A surface crowded with lysines and arginines poses a chemical problem: a binder must accommodate all that positive charge while also fitting the aromatic and aliphatic groups scattered through it. Here that surface belongs to the ribonuclease P protein component from the Bacteroidota/Chlorobiota group, and the partner is a 92-residue minibinder with three helices and a long loop between helices 2 and 3. All structures and binding effects described here are computed, not measured.

Target sequence: MLRKLSLNKRERIKGSTSFEKIYSSGKKIISSDKRVRAVYKVEFPTATPFVKLGVAVSKKAGNACFRNRVKRLLRESFRLNKPELKVNLGLYILLSPYSFLDKERKYRLSYFSDSVIDVINKIYSGINVAQPGDQ

Starting binder: NESEESEALYREYERQSLELERLRESGAGISEEEFDRMMDAISALYEELAERGMLDFDFGDEEDEDDSEEDRREIERERREEEERRRRRRRQ

Here is the predicted structure of the unmutated complex.
């Protein structure tokens, strides 16, 4: 039984289409230091709270090794702020660098960490203001 | 044979972004208003590139990160160290 048929653009677009919908219709937040961009979408109500994180780095930013490191820095920066969802809602977050990255530079967690926490805090503030708690 | 307009747009985004980062890190004394103005221009370029599909994102998939184990361990160590520093600050 074939586990994989030929992976074509339509099959990858199915996953990309999900992030594309978030990207096109989601709310945009940029960190105060302008290093990280987040696009997020809230799904409310949900039966089970969730956070789905995506990270994205332009293929033009560098080779695969460089891009993989940046993606890992974004993910680990997200883990640093271990968000706690205390309501029944779903949260899709797509993180990407907002600043252009110099592929000759070795970026460290400290470059992104405060920026990522800042956008997470802004997202949560937006959710609290828009929370339908009154009425 | 390629879309030279789209490549020129990407290079402009690249140029303005690198200039802003250089100014930010050098401490050149750029005002907050001028910084925000530059960021607005960069944001407009970013959104145009996104609409053209020029960002060509490489999305994070756990299976796609066949990268150096050394890199993974280094970054995880940095995260644990930062967590520890934040915990110590809260105790003070």
């Amino acid at each position: 039984m074939l586990r994989k048929l030929s992976l074509n653009k339509r099959e990858r677009i199915k996953g990309s289409t999900s992030f594309e919908k978030i990207y096109s219709s989601g709310k945009k937040i940029i960190s105060s230091d302008k290093r990280v961009r987040a696009v997020y979408k809230v799904e409310f109500p949900t039966a089970t709270p969730f956070v789905k994180l995506g990270v994205a780095v332009s293929k033009k930013a560098g080779n695969a090794c460089f891009r993989n490191r940046v993606k890992r820095l974004l993910r680990e920066s997200f883990r640093l702020n271990k968000p706690e969802l205390k309501v029944n809602l779903g949260l899709y977050i797509l993180l990407s660098p907002y600043s252009f990255l110099d592929k000759e530079r070795k970026y460290r967690l400290s470059y992104f960490s405060d920026s990522v926490i800042d956008v997470i805090n802004k997202i949560y503030s937006g959710i609290n203001v828009a929370q339908p708690g009154d009425q | 044979n390629e879309s030279e307009e789209s490549e020129a747009l990407y290079r402009e985004y690249e140029r303005q972004s690198l200039e802003l980062e250089r100014l930010r890190e050098s401490g050149a004394g750029i005002s907050e208003e001028e910084f925000d103005r530059m960021m607005d221009a960069i944001s407009a370029l970013y959104e145009e590139l996104a609409e053209r599909g020029m960002l060509d994102f490489d999305f994070g998939d756990e299976e796609d990160e066949d990268d150096s184990e050394e890199d993974r361990r280094e970054i995880e160590r940095e995260r644990r160290e930062e967590e520890e520093r934040r915990r110590r600050r809260r105790r003070q």

Each step applies mutations to the binder and compares the result with the best design so far.

Q: What do R24L and F57M do to the starting design?

A: Predicted binding is about the same, so the start stays. In helix 1, L24 gives up a hydrogen bond to the target's D33 backbone, escapes the like charge of target R35 and rests against target K34. In the loop, M57 keeps target A56 but trades target Y23 and V57 for L94. The binder repositions, and gains and losses may cancel.

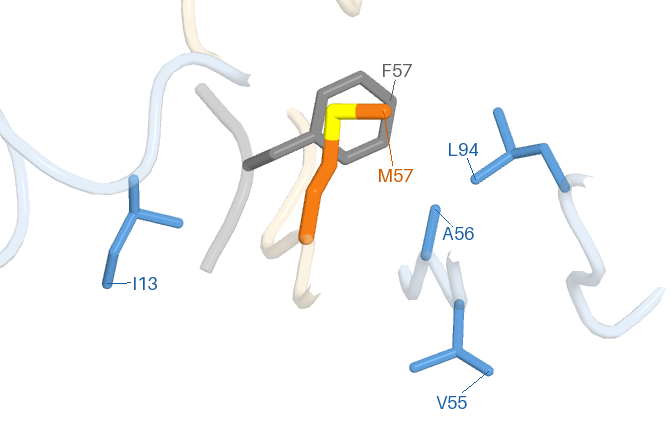
F57M near target I13, V55, A56 and L94, with the old binder overlaid on the new pose; the old side chain is gray, the new one orange and target residues blue. The close-ups each come from a single predicted structure, whose polar contacts are dashed; a bond that most other predictions lack is treated as absent in the text.

Q: How do R72Q and E74M fare in helix 3?

A: The modelled interaction gets weaker, and both are dropped. Q72 removes a positive charge near the target's own R72, but M74 forfeits salt bridges to target R69, K106 and R108. Neither new side chain does more than graze the target, so the lost ion pairs probably outweigh the relief.

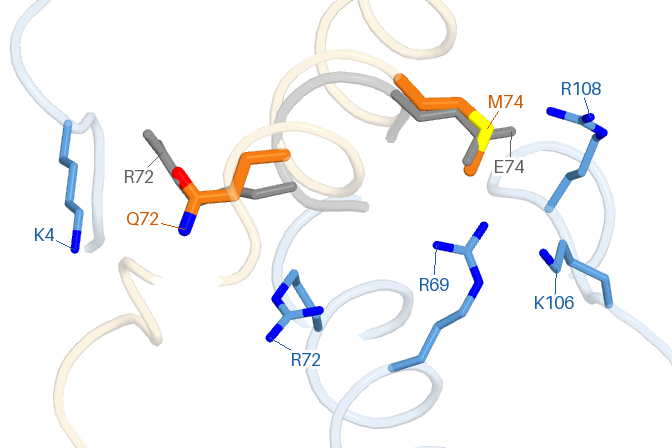
E74M and R72Q with target K4, R69, R72, K106 and R108.

Q: What happens when R24L is paired with I75G?

A: This is a far poorer predicted binder, and it is discarded. No reliable pose emerges, so new contacts cannot be read. Binder I75 had nestled among target R69, R72, L73 and E76. Since R24L was tolerated in step 1, suspicion falls on glycine, which removes that packing and tends to destabilize helices.

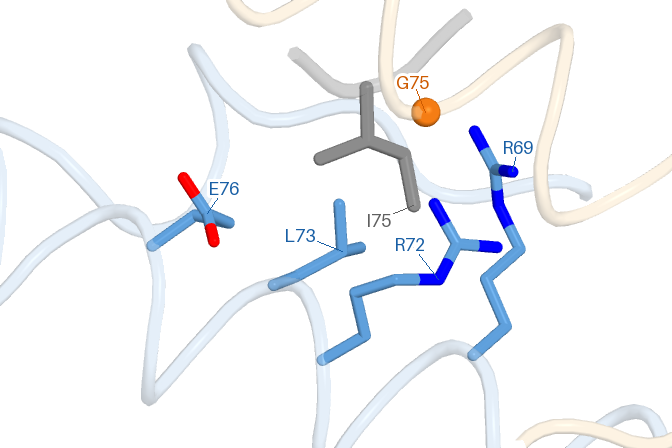
I75G with target R69, R72, L73 and E76.

Q: What is the effect of S43K with R79M?

A: The pair is inferior by the score and is not kept. In helix 2, K43 lies against target I30 and Y98 but lacks serine's hydrogen bond to Y98. In helix 3, M79 retains much of arginine's packing without its salt bridge to target E76. Either missing polar contact could be responsible.

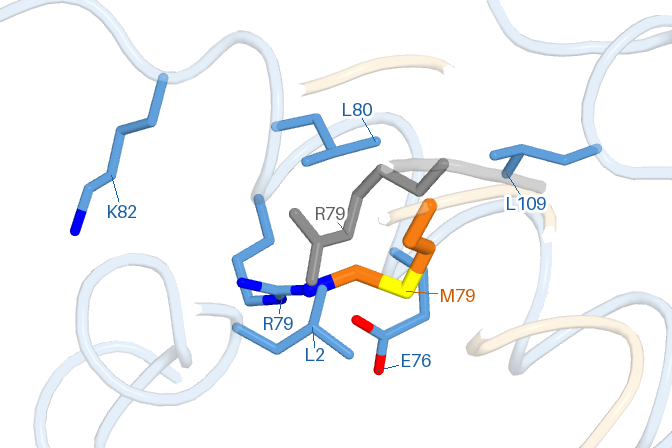
R79M with target L2, E76, R79, L80, K82 and L109.

Q: Where do Y46F, D58E and D67M lead?

A: Together they are predicted to diminish binding, leaving the start in place. The pose moves, and helix 2 residue F46 keeps target R37 while exchanging target Y98 for Y23 and S96. In the loop, E58 switches its backbone pairing from target V57 to V55 and its salt bridges from target R67 and K71 to R75. M67 meets target R72, whereas the aspartate touched N68. With so much rearranged, no single mutation can be blamed.

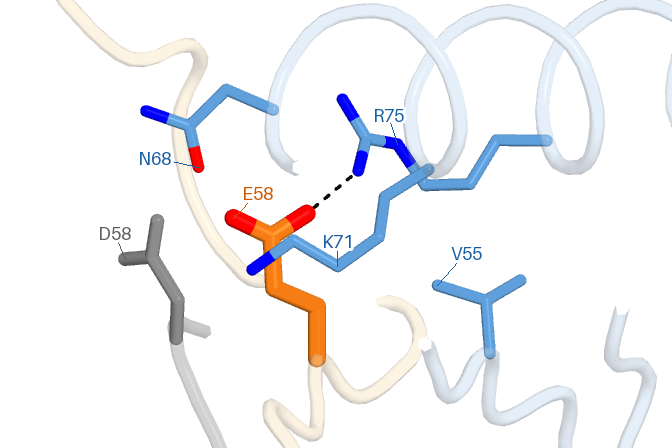
D58E with target V55, N68, K71 and R75, the old binder overlaid on the new pose.

Q: What comes of Y13W, A50E and R85Y?

A: They are predicted to boost binding, and all three enter the best design so far. In helix 2, A50 merely touched target Y23; E50 also hydrogen-bonds to it and forms salt bridges with target K28 and R37, a natural fit for a carboxylate. In helix 1, W13 trades a hydrogen bond to the target's Y98 backbone for packing against target S99 and F100. Position 85 has no lasting contact either way. E50 is a plausible contributor, though it is not tested alone.

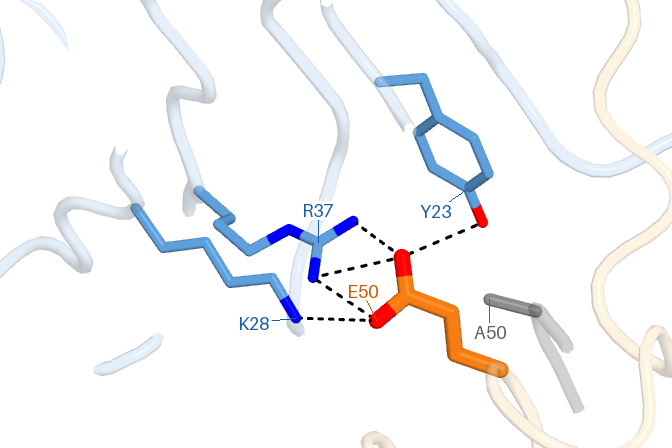
A50E with target Y23, K28 and R37.

Q: What about the reversal W13Y, combined with D64Y?

A: The score is essentially unchanged, so W13 and D64 remain. Y13 hydrogen-bonds to the backbone of target Y98 and F100 and still leans on F100, while loop position 64 makes no steady contact as either residue. Both aromatics seem to serve at 13, suggesting that tryptophan is not the main source of the previous gain.

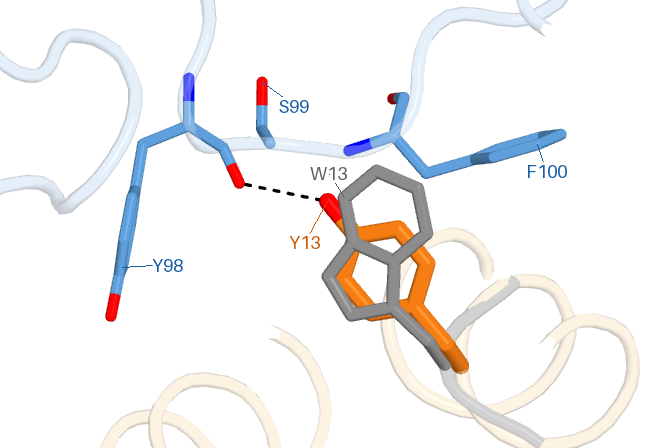
W13Y with target Y98, S99 and F100.

Q: How does the binder respond to Y10F, R24F and L55M?

A: The modelled interaction holds roughly level, and none is adopted. In helix 1, F10 keeps target K60 but loses F100, and F24 leaves target D33 and the repulsion of R35 behind. In the loop, M55 preserves the hydrogen bond to target S58, as expected for a bond made by the backbone.

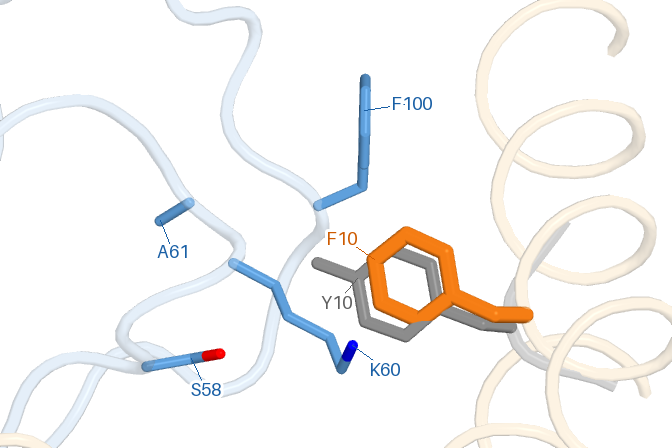
Y10F with target S58, K60, A61 and F100.

Q: What follows from E7Q, L55V and R72H?

A: Predicted binding stays about where it was, as does the best design so far. Q7 loses a salt bridge to target K60, and V55 loses the bond to target S58. H72 replaces repulsion from target R72 with a hydrogen bond to target E76, which may offset those losses.

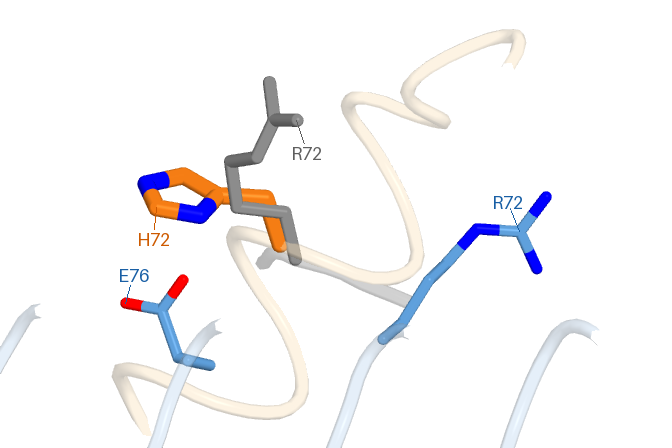
R72H with target R72 and E76.

Q: What do S17F, Y46Q and E78M bring?

A: They give a poorer predicted binder and are set aside. In helix 1, F17 extends serine's contact with target F100 to S99. Q46 hydrogen-bonds to target Y98 and S99 but no longer lies against R37. In helix 3, M78 touches target L73, surrendering salt bridges to target R69 and R108 and a bond to the L109 backbone. Losing the ring at 46 is one possible cause among several.

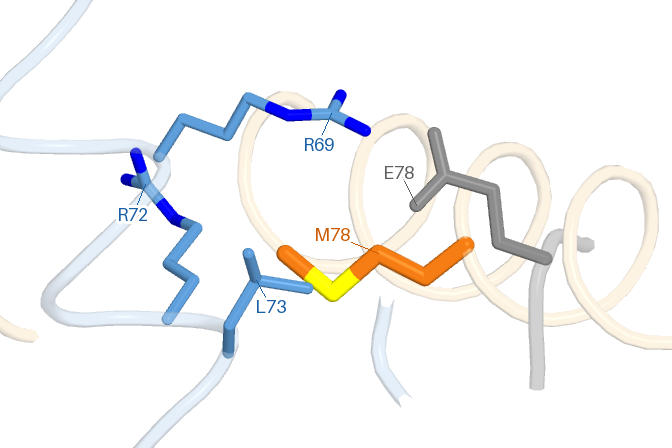
E78M with target R69, R72 and L73, the old binder overlaid on the new pose.

Q: How do E14Y, E21I and F57N work out?

A: The modelled interaction gets much weaker, and the set is rejected. The pose shifts. In helix 1, Y14 still meets target F100, and I21 joins it there, losing a salt bridge to target R35 and a hydrogen bond to Y111. N57 retains only target A56, where phenylalanine also covered Y23, V57 and S96. Methionine was tolerated here, so the problem may be asparagine's small, polar side chain, the loss of E21, or both.

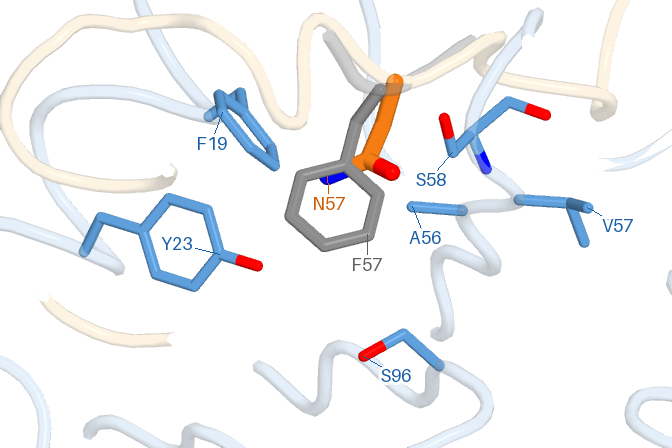
F57N with target F19, Y23, A56, V57, S58 and S96.

Q: What results from F35H with D58E?

A: This design is superior by the score, and both mutations carry forward. Position 35, in helix 2, has no stable contact before or after. The longer E58 keeps aspartate's backbone pairing with target V57 and its salt bridges to target R67 and K71, while binder G60 regains a backbone pairing with target V55. These modest changes do not clearly explain the gain, and D58E was also in the poorer design of step 5.

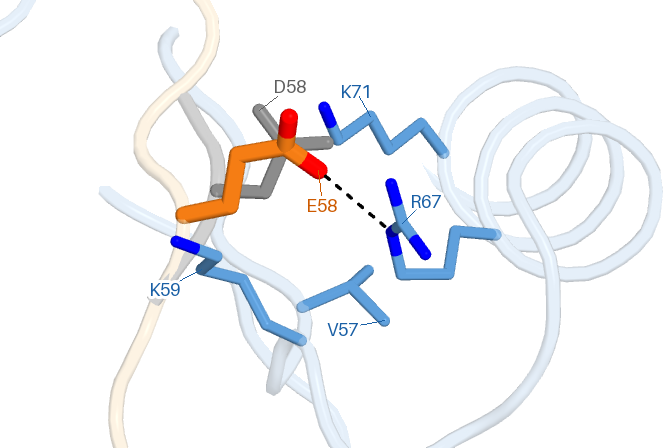
D58E with target V57, K59, R67 and K71.

Q: How does Y46F do alongside E78I?

A: The result is a better predicted binder and becomes the best design so far. F46 covers target R37 and Y98 just as tyrosine did, suggesting that the hydroxyl is dispensable. E78 by now only brushes target R69, L73 and L109, whereas I78 settles against both leucines. Helix 1 also gains hydrogen bonds to the backbone of target Y98 and F100. The hydrophobic fit at 78 may help, but methionine there came in a poorer design, and neither mutation is isolated.

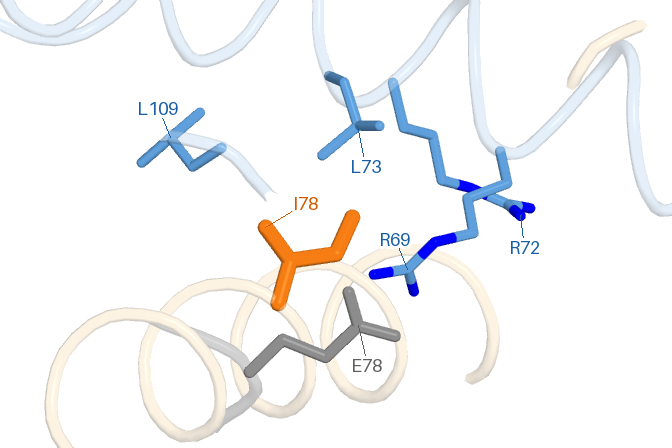
E78I with target R69, R72, L73 and L109, the old binder overlaid on the new pose.

Q: What changes with F46D, G60E and E82D?

A: They are predicted to diminish binding sharply and are not retained. D46 forms a salt bridge with target R37 and still touches Y98. E60 pairs with target R12 and R75, where glycine only skimmed F19. In helix 3, D82 keeps glutamate's hydrogen bonds to target S110. Helix 1, however, loses its bonds to the target backbone. The added ion pairs apparently cannot repay the loss of the ring at 46 or of glycine's flexibility.

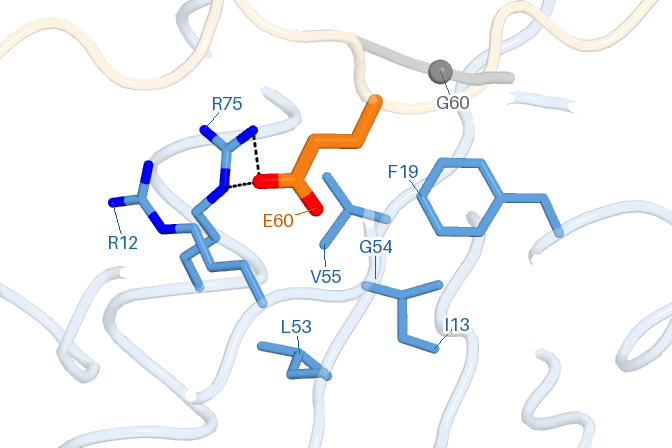
G60E with target R12, I13, F19, L53, G54, V55 and R75.

Q: What is the outcome of F46V, E62Q and E74D?

A: The design is far inferior by the score, so nothing is kept. V46 reaches target Y98 but not R37, and binder E47 and E50 lose contacts with target Y98 and Y23, respectively. Loop residue 62, previously unengaged, now hydrogen-bonds to target R75 and the V55 backbone, and D74 adds a salt bridge to target R72. Again new polar contacts fail to compensate, which points to the missing ring without proving it.

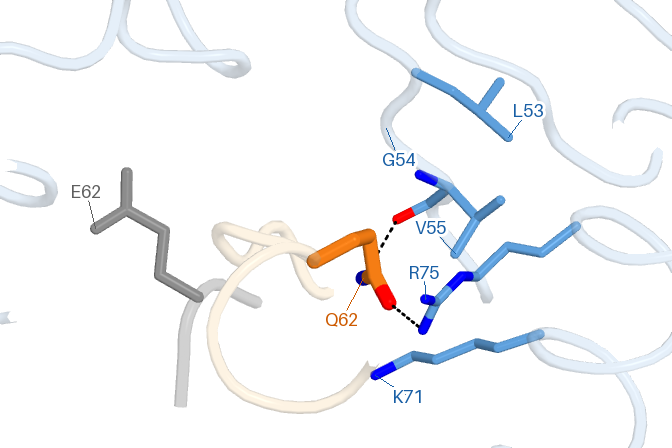
E62Q with target L53, G54, V55, K71 and R75, the old binder overlaid on the new pose.

Q: What do S43I and R79N do?

A: Modelled binding weakens greatly, and both are dropped. I43 touches target K34 and Y98 but cannot hydrogen-bond to them as serine does. N79 reduces the salt bridge with target E76 to a hydrogen bond, though it removes a like charge near target R79. As in step 4, the hydroxyl and the positive charge go together, so their contributions cannot be separated.

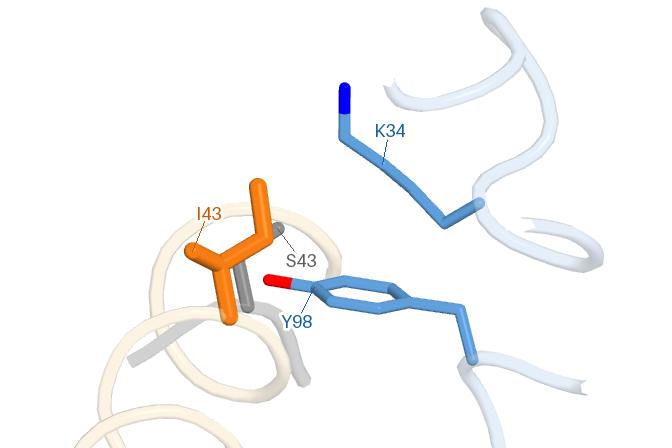
S43I with target K34 and Y98.

The best design overall comes from step 13 and carries Y13W, F35H, Y46F, A50E, D58E, E78I and R85Y. It is a far better predicted binder than the start, with a confidently modelled interface.

Final binder: NESEESEALYREWERQSLELERLRESGAGISEEEHDRMMDAISALFEELEERGMLDFEFGDEEDEDDSEEDRREIERIRREEEEYRRRRRRQ

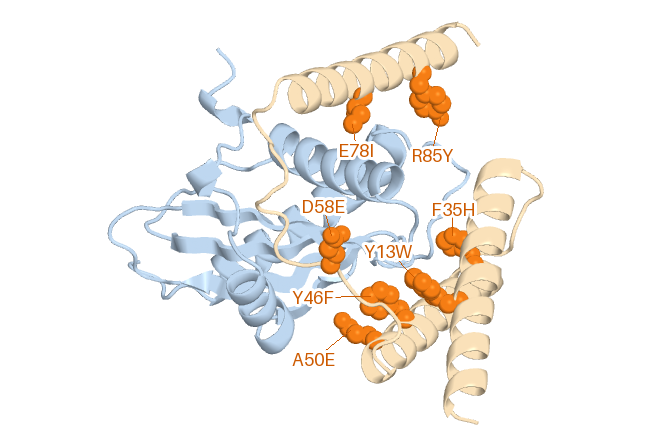
The final complex, with the target pale blue, the binder pale orange and side chains that differ from the start as orange spheres.

Q: What does this target want from a binder?

A: The predictions favor aromatic and hydrophobic packing flanked by well-placed acids. Binder position 46 appears to need a ring against target R37 and Y98, and 57 a large nonpolar side chain near target A56. Either tryptophan or tyrosine suits 13, beside target F100. Isoleucine at 78 fits target L73 and L109, and binder F59, never varied, packs against target F19, Y23 and L94.

The favored design places glutamates at 21, 50 and 58, facing target R35, K28/R37 and R67/K71, respectively, and pairs its loop backbone with target V57 and K59. It retains serine at 43 for target K34 and Y98, and arginine at 79 for target E76. Positions 24 and 55 appear more forgiving.

The predictions argue against glycine at helical position 75, small or polar replacements at 46 and 57, and giving up S43 and R79 together, although every such inference rests on combined mutations. Even on this basic surface, extra salt bridges do not guarantee stronger predicted binding when they come at the expense of packing.